Designing a nanobody against holo-[acyl-carrier-protein] synthase

A tyrosine on a helix marks this site on holo-[acyl-carrier-protein] synthase from Candidatus Calescamantes bacterium, where hydrophobic side chains lie among glutamates. All structures and outcomes here are a prediction model's plausible estimates, not measurements.

Target: MMVKGVGIDIIRISRVEKVYSTHGERFLKRVFSDEEIRYILRSEAKFLERVASTFSAKEAVFKTIGMKRPIIFREIEIIRKPFPSVRIYGHTKDEALRKGIHQIFVSISHDGDLCITIAIAVG

Starting nanobody: QVQLVESGGGLVQAEGSLRLSCLVSGDRFSNYFAGWYRQAPGKQREFVARILINDVTDYADSVRGRFTISKDNSKKTLYLQMGSLQPEDTAVYYCRLSLGSTYWGQGTQVTVSS

Backbone model:
């Protein structure tokens, strides 16, 4: 098993709040799967944190693959049961496999207004 | 800035009905978590009902089946239809919006007489 890529992303929850305030539910539906939205909506108090951390995790995962933008966000799904894990679909999956990536791990942390995700792609 | 104005409270006999309204000023009403809370004298403010941004509703067990929360995004108004009212429903009812920050109305008194 070899490390094929490392990605890190840091985002401010306040920046995510601004994006959501502008676009509302349309932003959520464009970026997140139904399962991700259910997780995000489980806690009103943590809503913005969960939007930010899930979005940041997708960015970190994308960086491990080294493919060209734009990101197809719905092709990178962050699952939170029991631990954060990653599912990849479609063109993003094809590209990951072409680069010898068979699994991607994520670790997510937040403190105050900051969310940070590290992603490690392995083959 | 978001401002919330409740209306529709009053005195009603047991088993009666009331409809509370909360008019919201400001942009993007549809982007907020919206809900109703209540506070009886000498008690803590307690959750009554909420409506999520995807329109899923949630109720306190004490009101489930008797109260219905709804909203009208075009009118920027949150509603609470209260049926089968009992004296224990007597309280000041507060409208609440949240997204990061929390906004409260001034409250409207509901009094249920036996």
């Amino acid at each position: 098993m070899m490390v094929k890529g490392v990605g890190i992303d840091i985002i401010r929850i306040s920046r995510v709040e601004k994006v959501y305030s502008t676009h509302g539910e349309r932003f959520l539906k464009r970026v997140f799967s139904d399962e991700e939205i259910r997780y995000i909506l489980r806690s009103e108090a943590k809503f913005l944190e969960r939007v930010a951390s899930t979005f940041s995790a997708k960015e970190a995962v994308f960086k491990t693959i080294g493919m060209k933008r734009p990101i197809i966000f719905r092709e990178i799904e962050i699952i939170r049961k029991p631990f954060p894990s990653v599912r990849i679909y479609g063109h993003t999956k094809d590209e990951a496999l072409r680069k010898g990536i068979h699994q991607i791990f994520v670790s997510i942390s937040h403190d105050g207004d900051l969310c940070i995700t590290i992603a490690i792609a392995v083959g | 800035q978001v401002q919330l104005v409740e209306s529709g409270g009053g005195l009603v006999q047991a088993e009666g009905s009331l409809r509370l309204s909360c008019l919201v000023s400001g942009d993007r009403f549809s982007n907020y978590f919206a809900g109703w809370y209540r506070q009886a004298p000498g008690k803590q403010r307690e959750f009554v009902a909420r409506i999520l941004i995807n329109d899923v509703t949630d109720y306190a067990d004490s009101v489930r089946g008797r109260f219905t929360i709804s909203k009208d995004n075009s009118k920027k108004t949150l509603y609470l239809q209260m049926g089968s009212l009992q004296p224990e429903d007597t309280a000041v009812y507060y409208c609440r919006l949240s997204l990061g920050s929390t906004y409260w109305g001034q409250g409207t008194q509901v009094t249920v007489s036996s």

Numbering runs sequentially along each chain, not by an antibody scheme. Every edit is to the nanobody, whose binding loops are CDR1, CDR2 and CDR3. Initially its Phe33, Ile53 and Leu99 cover the target's Tyr20, Leu41, Phe47 and Leu48, while its Arg96 forms a salt bridge with target Glu44. Each step starts from the incumbent, the best design so far, and is judged against it.

What follows from changing serine 98 to arginine in CDR3?

Result: A predicted gain, and the edit is kept. Ser98 hydrogen-bonds to target Glu44, whereas Arg98 lies against both Glu44 and Ala45. A longer, positive side chain plausibly suits this acidic loop.

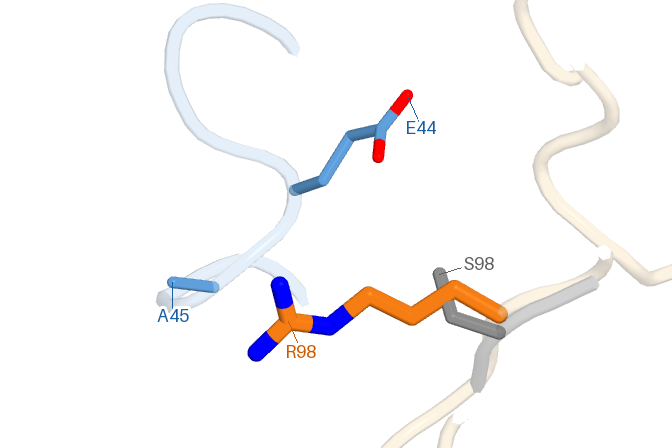
Serine 98 to arginine, with the old side chain gray, the new one orange, and target Glu44 and Ala45 blue. Throughout, dashed lines are the polar contacts of just the one model drawn; some don't hold up in repeat predictions, and the text doesn't count them.

How does the design fare with arginine 28 to glycine and phenylalanine 33 to methionine in CDR1, plus arginine 50 to proline in CDR2?

Result: It is far less likely to bind, by the model, and is discarded. In the incumbent, Arg28 bonds to target Ser21, Phe33 meets the hydrophobic patch, and Arg50 pairs with target Glu44. The variant cannot be placed reliably, so its contacts are unknown and no single edit can be blamed.

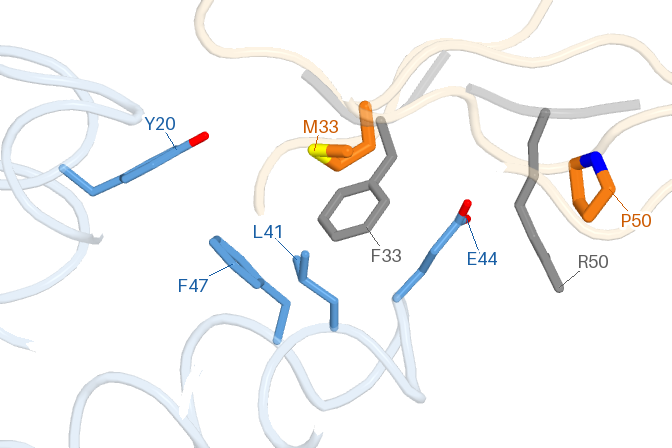
Phenylalanine 33 to methionine and arginine 50 to proline, overlaid on the earlier pose near target Tyr20, Leu41, Glu44 and Phe47.

What about isoleucine 53 to valine and asparagine 54 to leucine in CDR2, with arginine 98 to isoleucine?

Result: A large predicted loss; the incumbent stays. Val53 trades target Tyr20 for Leu41, while Leu54 leaves Leu41 for the target's Glu25, Lys29 and Ile37. Ile98 gives up target Ala45 and offers Glu44 neither charge nor a side-chain hydrogen bond, which may contribute.

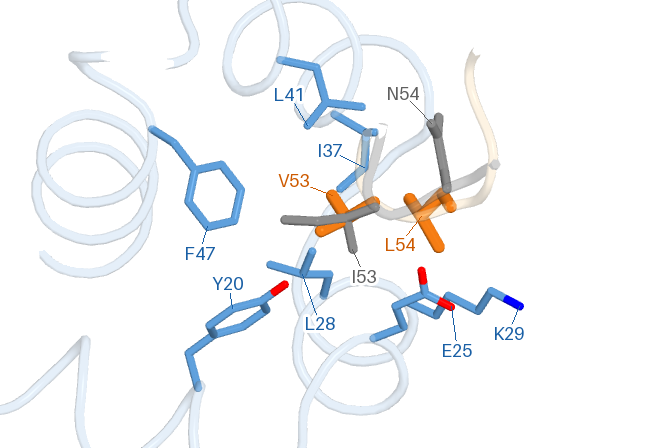
Isoleucine 53 to valine and asparagine 54 to leucine, near target Tyr20, Glu25, Ile37 and Leu41.

What happens with asparagine 31 to phenylalanine in CDR1, isoleucine 53 to proline and asparagine 54 to phenylalanine?

Result: This is expected to be a stronger binder and becomes the incumbent. Phe31 keeps the backbone hydrogen bond to target Tyr20 and spreads over Ser21, Thr22 and Gly24. Pro53 rests on target Leu41 and Phe47. Phe54 bonds through its backbone to target Glu25 and reaches Leu28, Lys29 and Ile37. Broader packing or a stiffer loop may outweigh binder Asp55 approaching the like-charged Glu25.

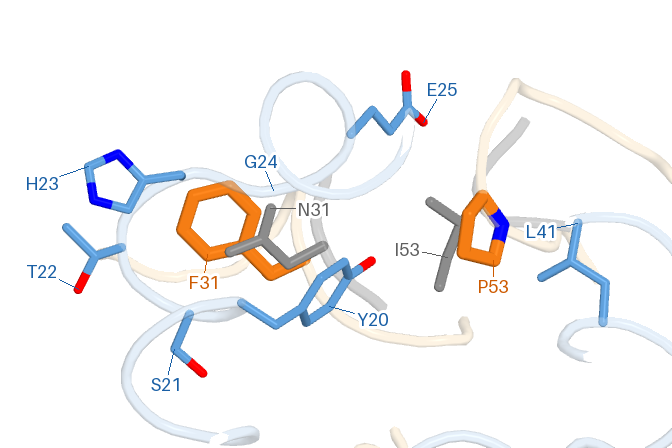
Asparagine 31 to phenylalanine and isoleucine 53 to proline, beside target Tyr20 through Glu25 and Leu41.

What do phenylalanine 31 to leucine, phenylalanine 54 to asparagine and, in CDR3, leucine 99 to isoleucine do together?

Result: They are expected to reduce affinity and are dropped. Leu31 loses target Thr22, Asn54 retreats to target Leu41, and Ile99 no longer reaches target Phe47. Thinner packing is a likely cause, though each edit's share is unknown.

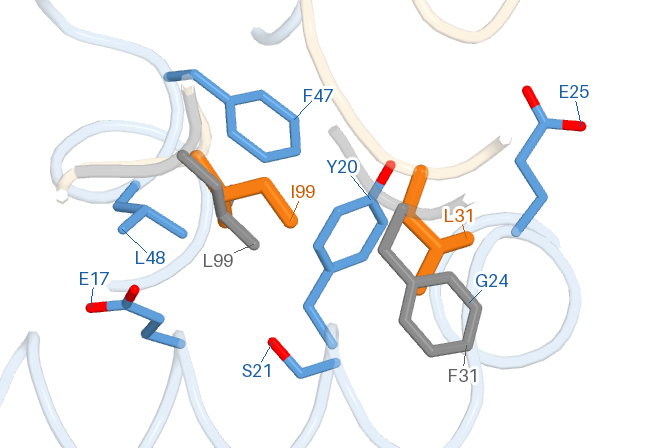
Phenylalanine 31 to leucine and leucine 99 to isoleucine, with target Tyr20, Phe47 and Leu48.

How do phenylalanine 31 to isoleucine, phenylalanine 33 to histidine and leucine 99 to lysine compare?

Result: Predicted binding is about level, so the incumbent stands. Ile31 covers less of the target, while His33 still meets target Glu44 and Phe47. Lys99 exchanges the target's Phe47 and Leu48 for a salt bridge to Glu17 and a hydrogen bond to Ser21. These polar contacts, with new hydrogen bonds from binder Arg28, may offset the lost packing.

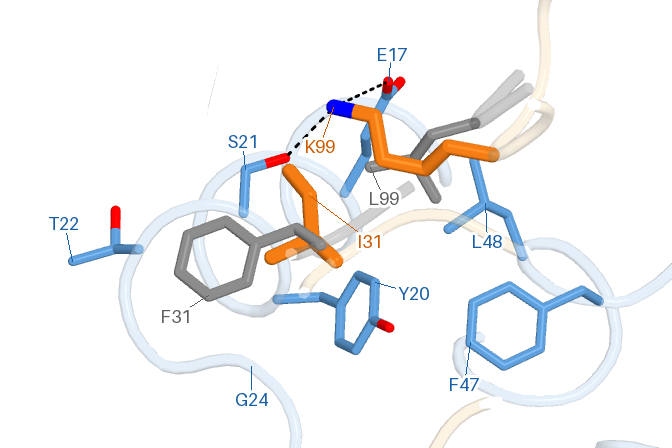
Leucine 99 to lysine and phenylalanine 31 to isoleucine, near target Glu17, Tyr20, Ser21 and Phe47.

What comes of phenylalanine 31 to asparagine, proline 53 to valine and arginine 98 to serine?

Result: By the model, this variant is less likely to bind, and it is set aside. Asn31 loses target Thr22 and Gly24, Val53 shifts from target Phe47 toward Tyr20 and Glu25, and Ser98 swaps target Ala45 for a bond to Glu44. Partly undoing both earlier gains probably explains the loss.

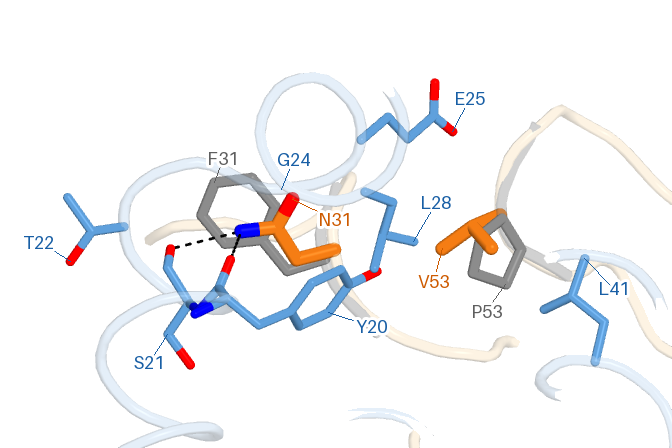
Phenylalanine 31 to asparagine and proline 53 to valine, with target Tyr20, Glu25 and Leu41.

What does phenylalanine 31 to histidine do alone?

Result: Expected affinity hardly moves, and Phe31 stays. His31 keeps the backbone bond to target Tyr20, loses Thr22 and adds a hydrogen bond to the Ser21 backbone. A polar ring apparently serves about as well here.

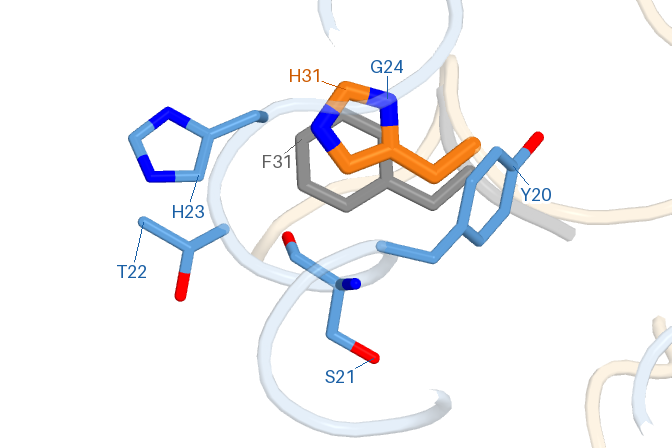
Phenylalanine 31 to histidine, against target Tyr20 through Gly24.

What if phenylalanine 31 to histidine comes with leucine 52 to arginine in CDR2 and glycine 100 to threonine in CDR3?

Result: The prediction is essentially unchanged, and nothing is kept. His31 behaves as before. Leu52 and Gly100 only graze the target, whereas Arg52 hydrogen-bonds to the backbone of target Leu41 and Thr100 to target Glu17. Extra hydrogen bonds need not bring a net benefit, perhaps because polar groups must shed water to form them.

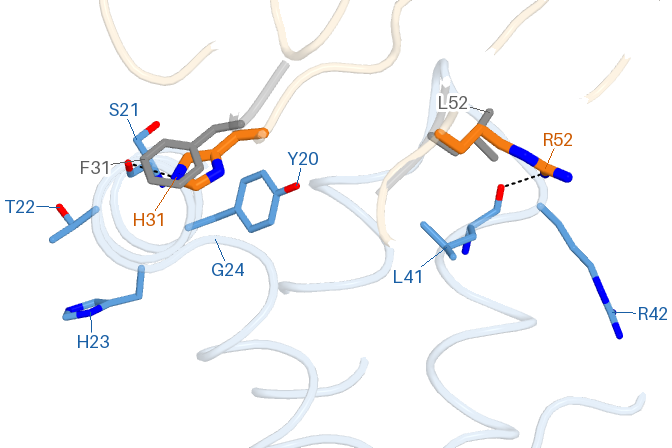
Phenylalanine 31 to histidine and leucine 52 to arginine, near target Tyr20, Ser21, Leu41 and Arg42.

Where do phenylalanine 31 to tyrosine, proline 53 to lysine and glycine 100 to tryptophan lead?

Result: The variant is expected to be a much weaker binder and is rejected. Tyr31 lacks the backbone bond to target Tyr20, although Lys53 now bonds to that residue. Lys53 also brings charge against the target's hydrophobic Leu41 and Phe47, and Trp100 adds bulk at target Ile13 and Leu48. Either could disturb the fit.

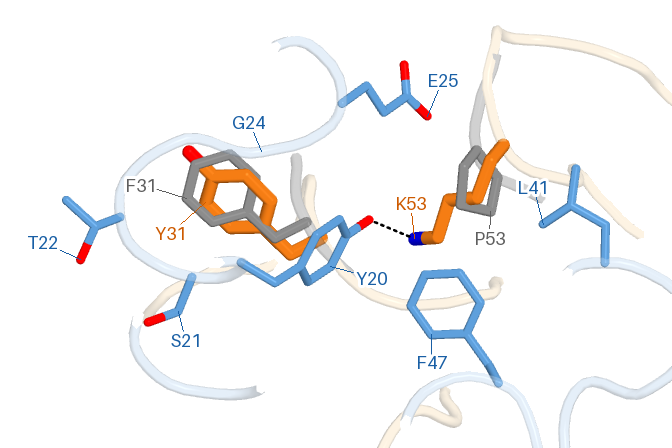
Phenylalanine 31 to tyrosine and proline 53 to lysine, with target Tyr20, Glu25, Leu41 and Phe47.

What is the effect of arginine 28 to lysine?

Result: No appreciable change in binding is predicted, so Arg28 remains. It touches target Ser21, while Lys28 makes no lasting contact, suggesting that this interaction matters little.

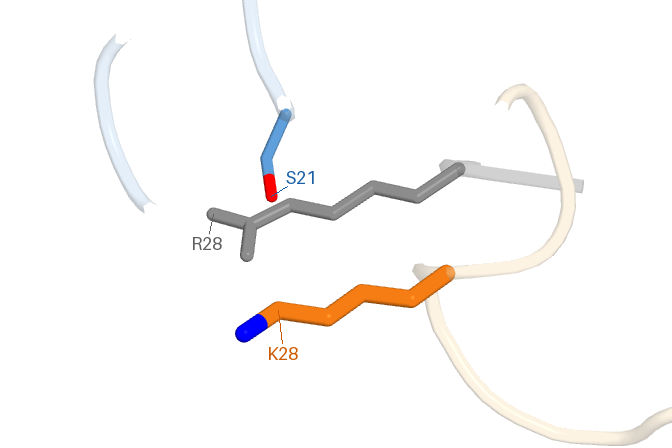
Arginine 28 to lysine, beside target Ser21.

How about serine 30 to arginine in CDR1, phenylalanine 31 to tyrosine and arginine 98 to serine?

Result: Modelled affinity is much the same, and the incumbent holds. Neither residue at position 30 engages the target steadily. Tyr31 here retains the backbone bond to target Tyr20 and touches His23 instead of Thr22. Ser98 again bonds to target Glu44, so arginine's earlier advantage may be offset or depend on context.

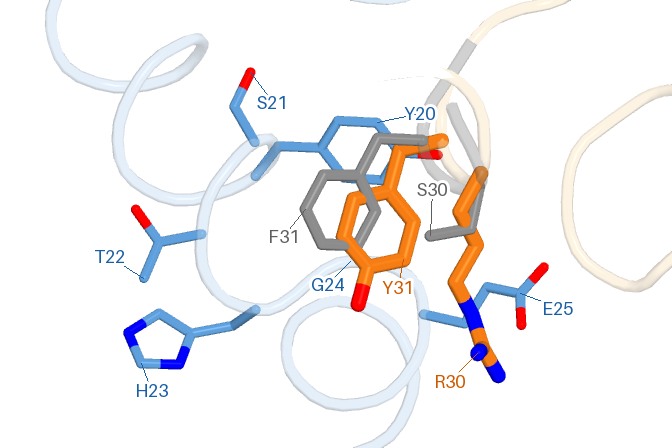
Phenylalanine 31 to tyrosine and serine 30 to arginine, with target Tyr20 through Glu25.

What follows from arginine 28 to lysine, phenylalanine 31 to asparagine and phenylalanine 54 to asparagine?

Result: A near tie in predicted binding leaves the incumbent in place. Lys28 only brushes the target, Asn31 trades packing for hydrogen bonds to the target backbone, and Asn54 leaves the target's Glu25 region for Leu41. The contacts do not explain why this costs so little. Pro53 remains, hinting that it matters more than the two rings introduced with it.

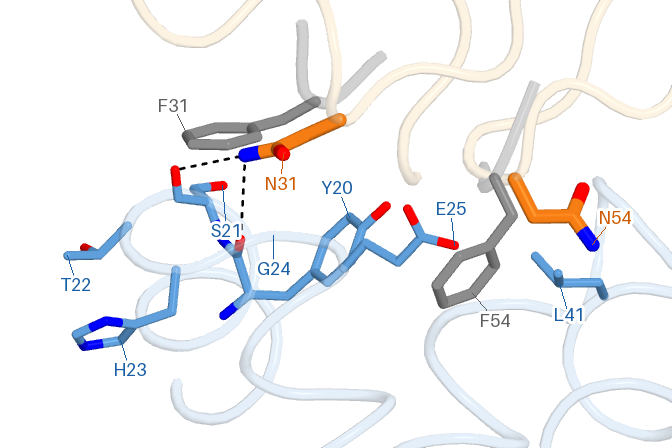
Phenylalanine 31 to asparagine and phenylalanine 54 to asparagine, near target Tyr20 through Glu25 and Leu41.

What happens with leucine 52 to lysine, glycine 100 to serine and, also in CDR3, threonine 102 to valine?

Result: The edits are expected to enhance affinity, and all are carried forward. In place of glancing contacts, Lys52 hydrogen-bonds to the backbone of target Leu41 and Ser100 to target Glu17. Position 102 has no stable contact before or after. The bonds may help, but Arg52 and Thr100 make equivalent ones without a gain, so contacts alone do not explain this.

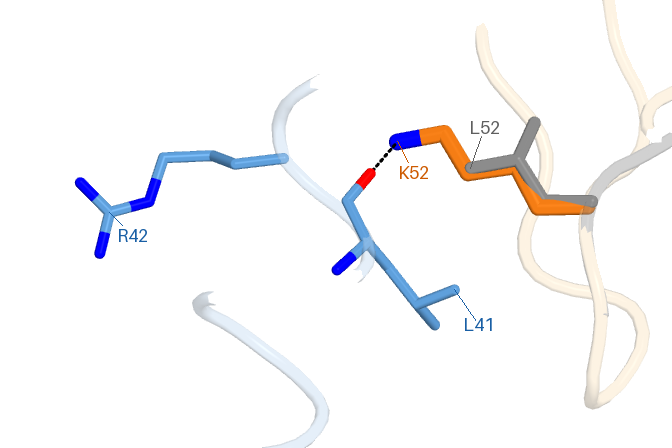
Leucine 52 to lysine, beside target Leu41 and Arg42.

What does tyrosine 32 to lysine do in CDR1?

Result: The model finds binding about equally likely, and Tyr32 is retained. Neither side chain settles against the target, which probably explains the indifference, although binder Pro53 picks up target Glu25.

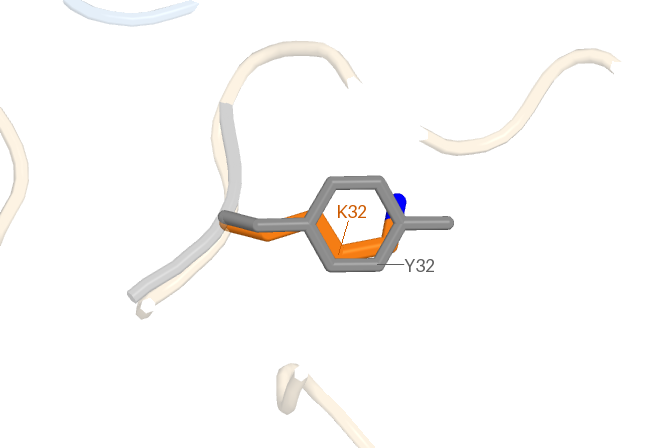
Tyrosine 32 to lysine, with no target residue near enough to draw.

How does the design respond to phenylalanine 33 to tyrosine?

Result: A predicted loss, so Phe33 stays. Both rings lie against target Glu44 and Phe47, and binder Leu99 gains a contact with target Glu17, so the contacts reveal no clear cause. The added hydroxyl may be crowded or costly to bury.

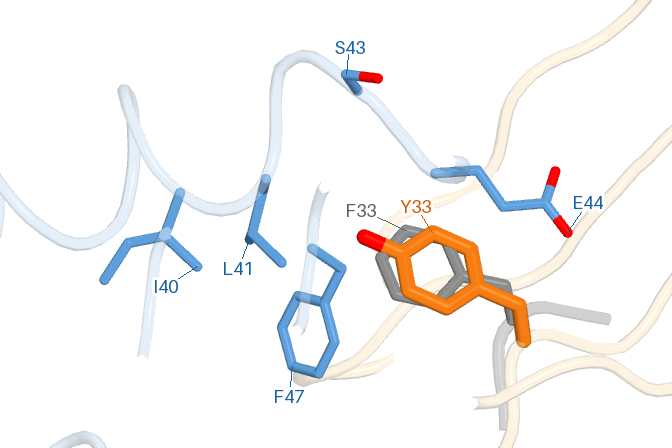
Phenylalanine 33 to tyrosine, among target Ile40, Leu41, Ser43, Glu44 and Phe47.

The best design overall carries Phe31, Lys52, Pro53, Phe54, Arg98, Ser100 and Val102. It shows a large predicted gain over the start, with a confidently modelled interface.

Final nanobody: QVQLVESGGGLVQAEGSLRLSCLVSGDRFSFYFAGWYRQAPGKQREFVARIKPFDVTDYADSVRGRFTISKDNSKKTLYLQMGSLQPEDTAVYYCRLRLSSVYWGQGTQVTVSS

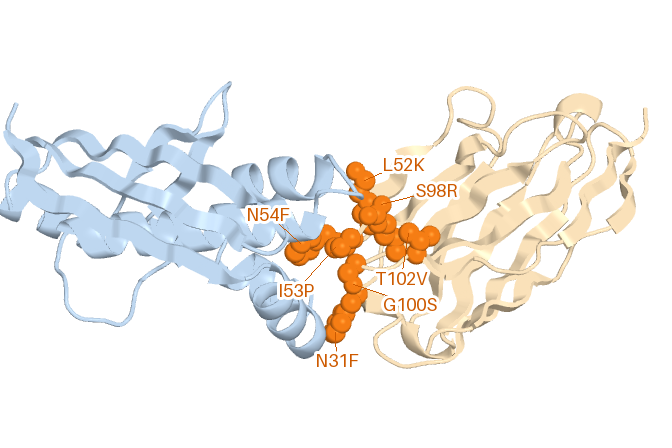
The final complex, with the target pale blue, the binder pale orange and side chains that differ from the start as orange spheres.

For this target, the predictions favor a hydrophobic center with polar partners around it. Binder Phe33, Pro53 and Leu99 cover the target's Tyr20, Leu41, Phe47 and Leu48. Binder Arg50 and Arg96 form salt bridges with target Glu44, with Arg98 alongside as the only edit to give a gain alone. Binder position 31 accepts several side chains, with its backbone bond to target Tyr20 present in every tolerated variant. Binder Phe54 adds packing but appears replaceable, while Lys52 and Ser100 supply hydrogen bonds and are favored as a set with Val102.

The clearest thing to avoid in the binder is tyrosine at 33. The predictions also disfavor combinations that replace Pro53, exchange Arg50 for proline, or put isoleucine at 98 or 99, though none of these edits is tested alone.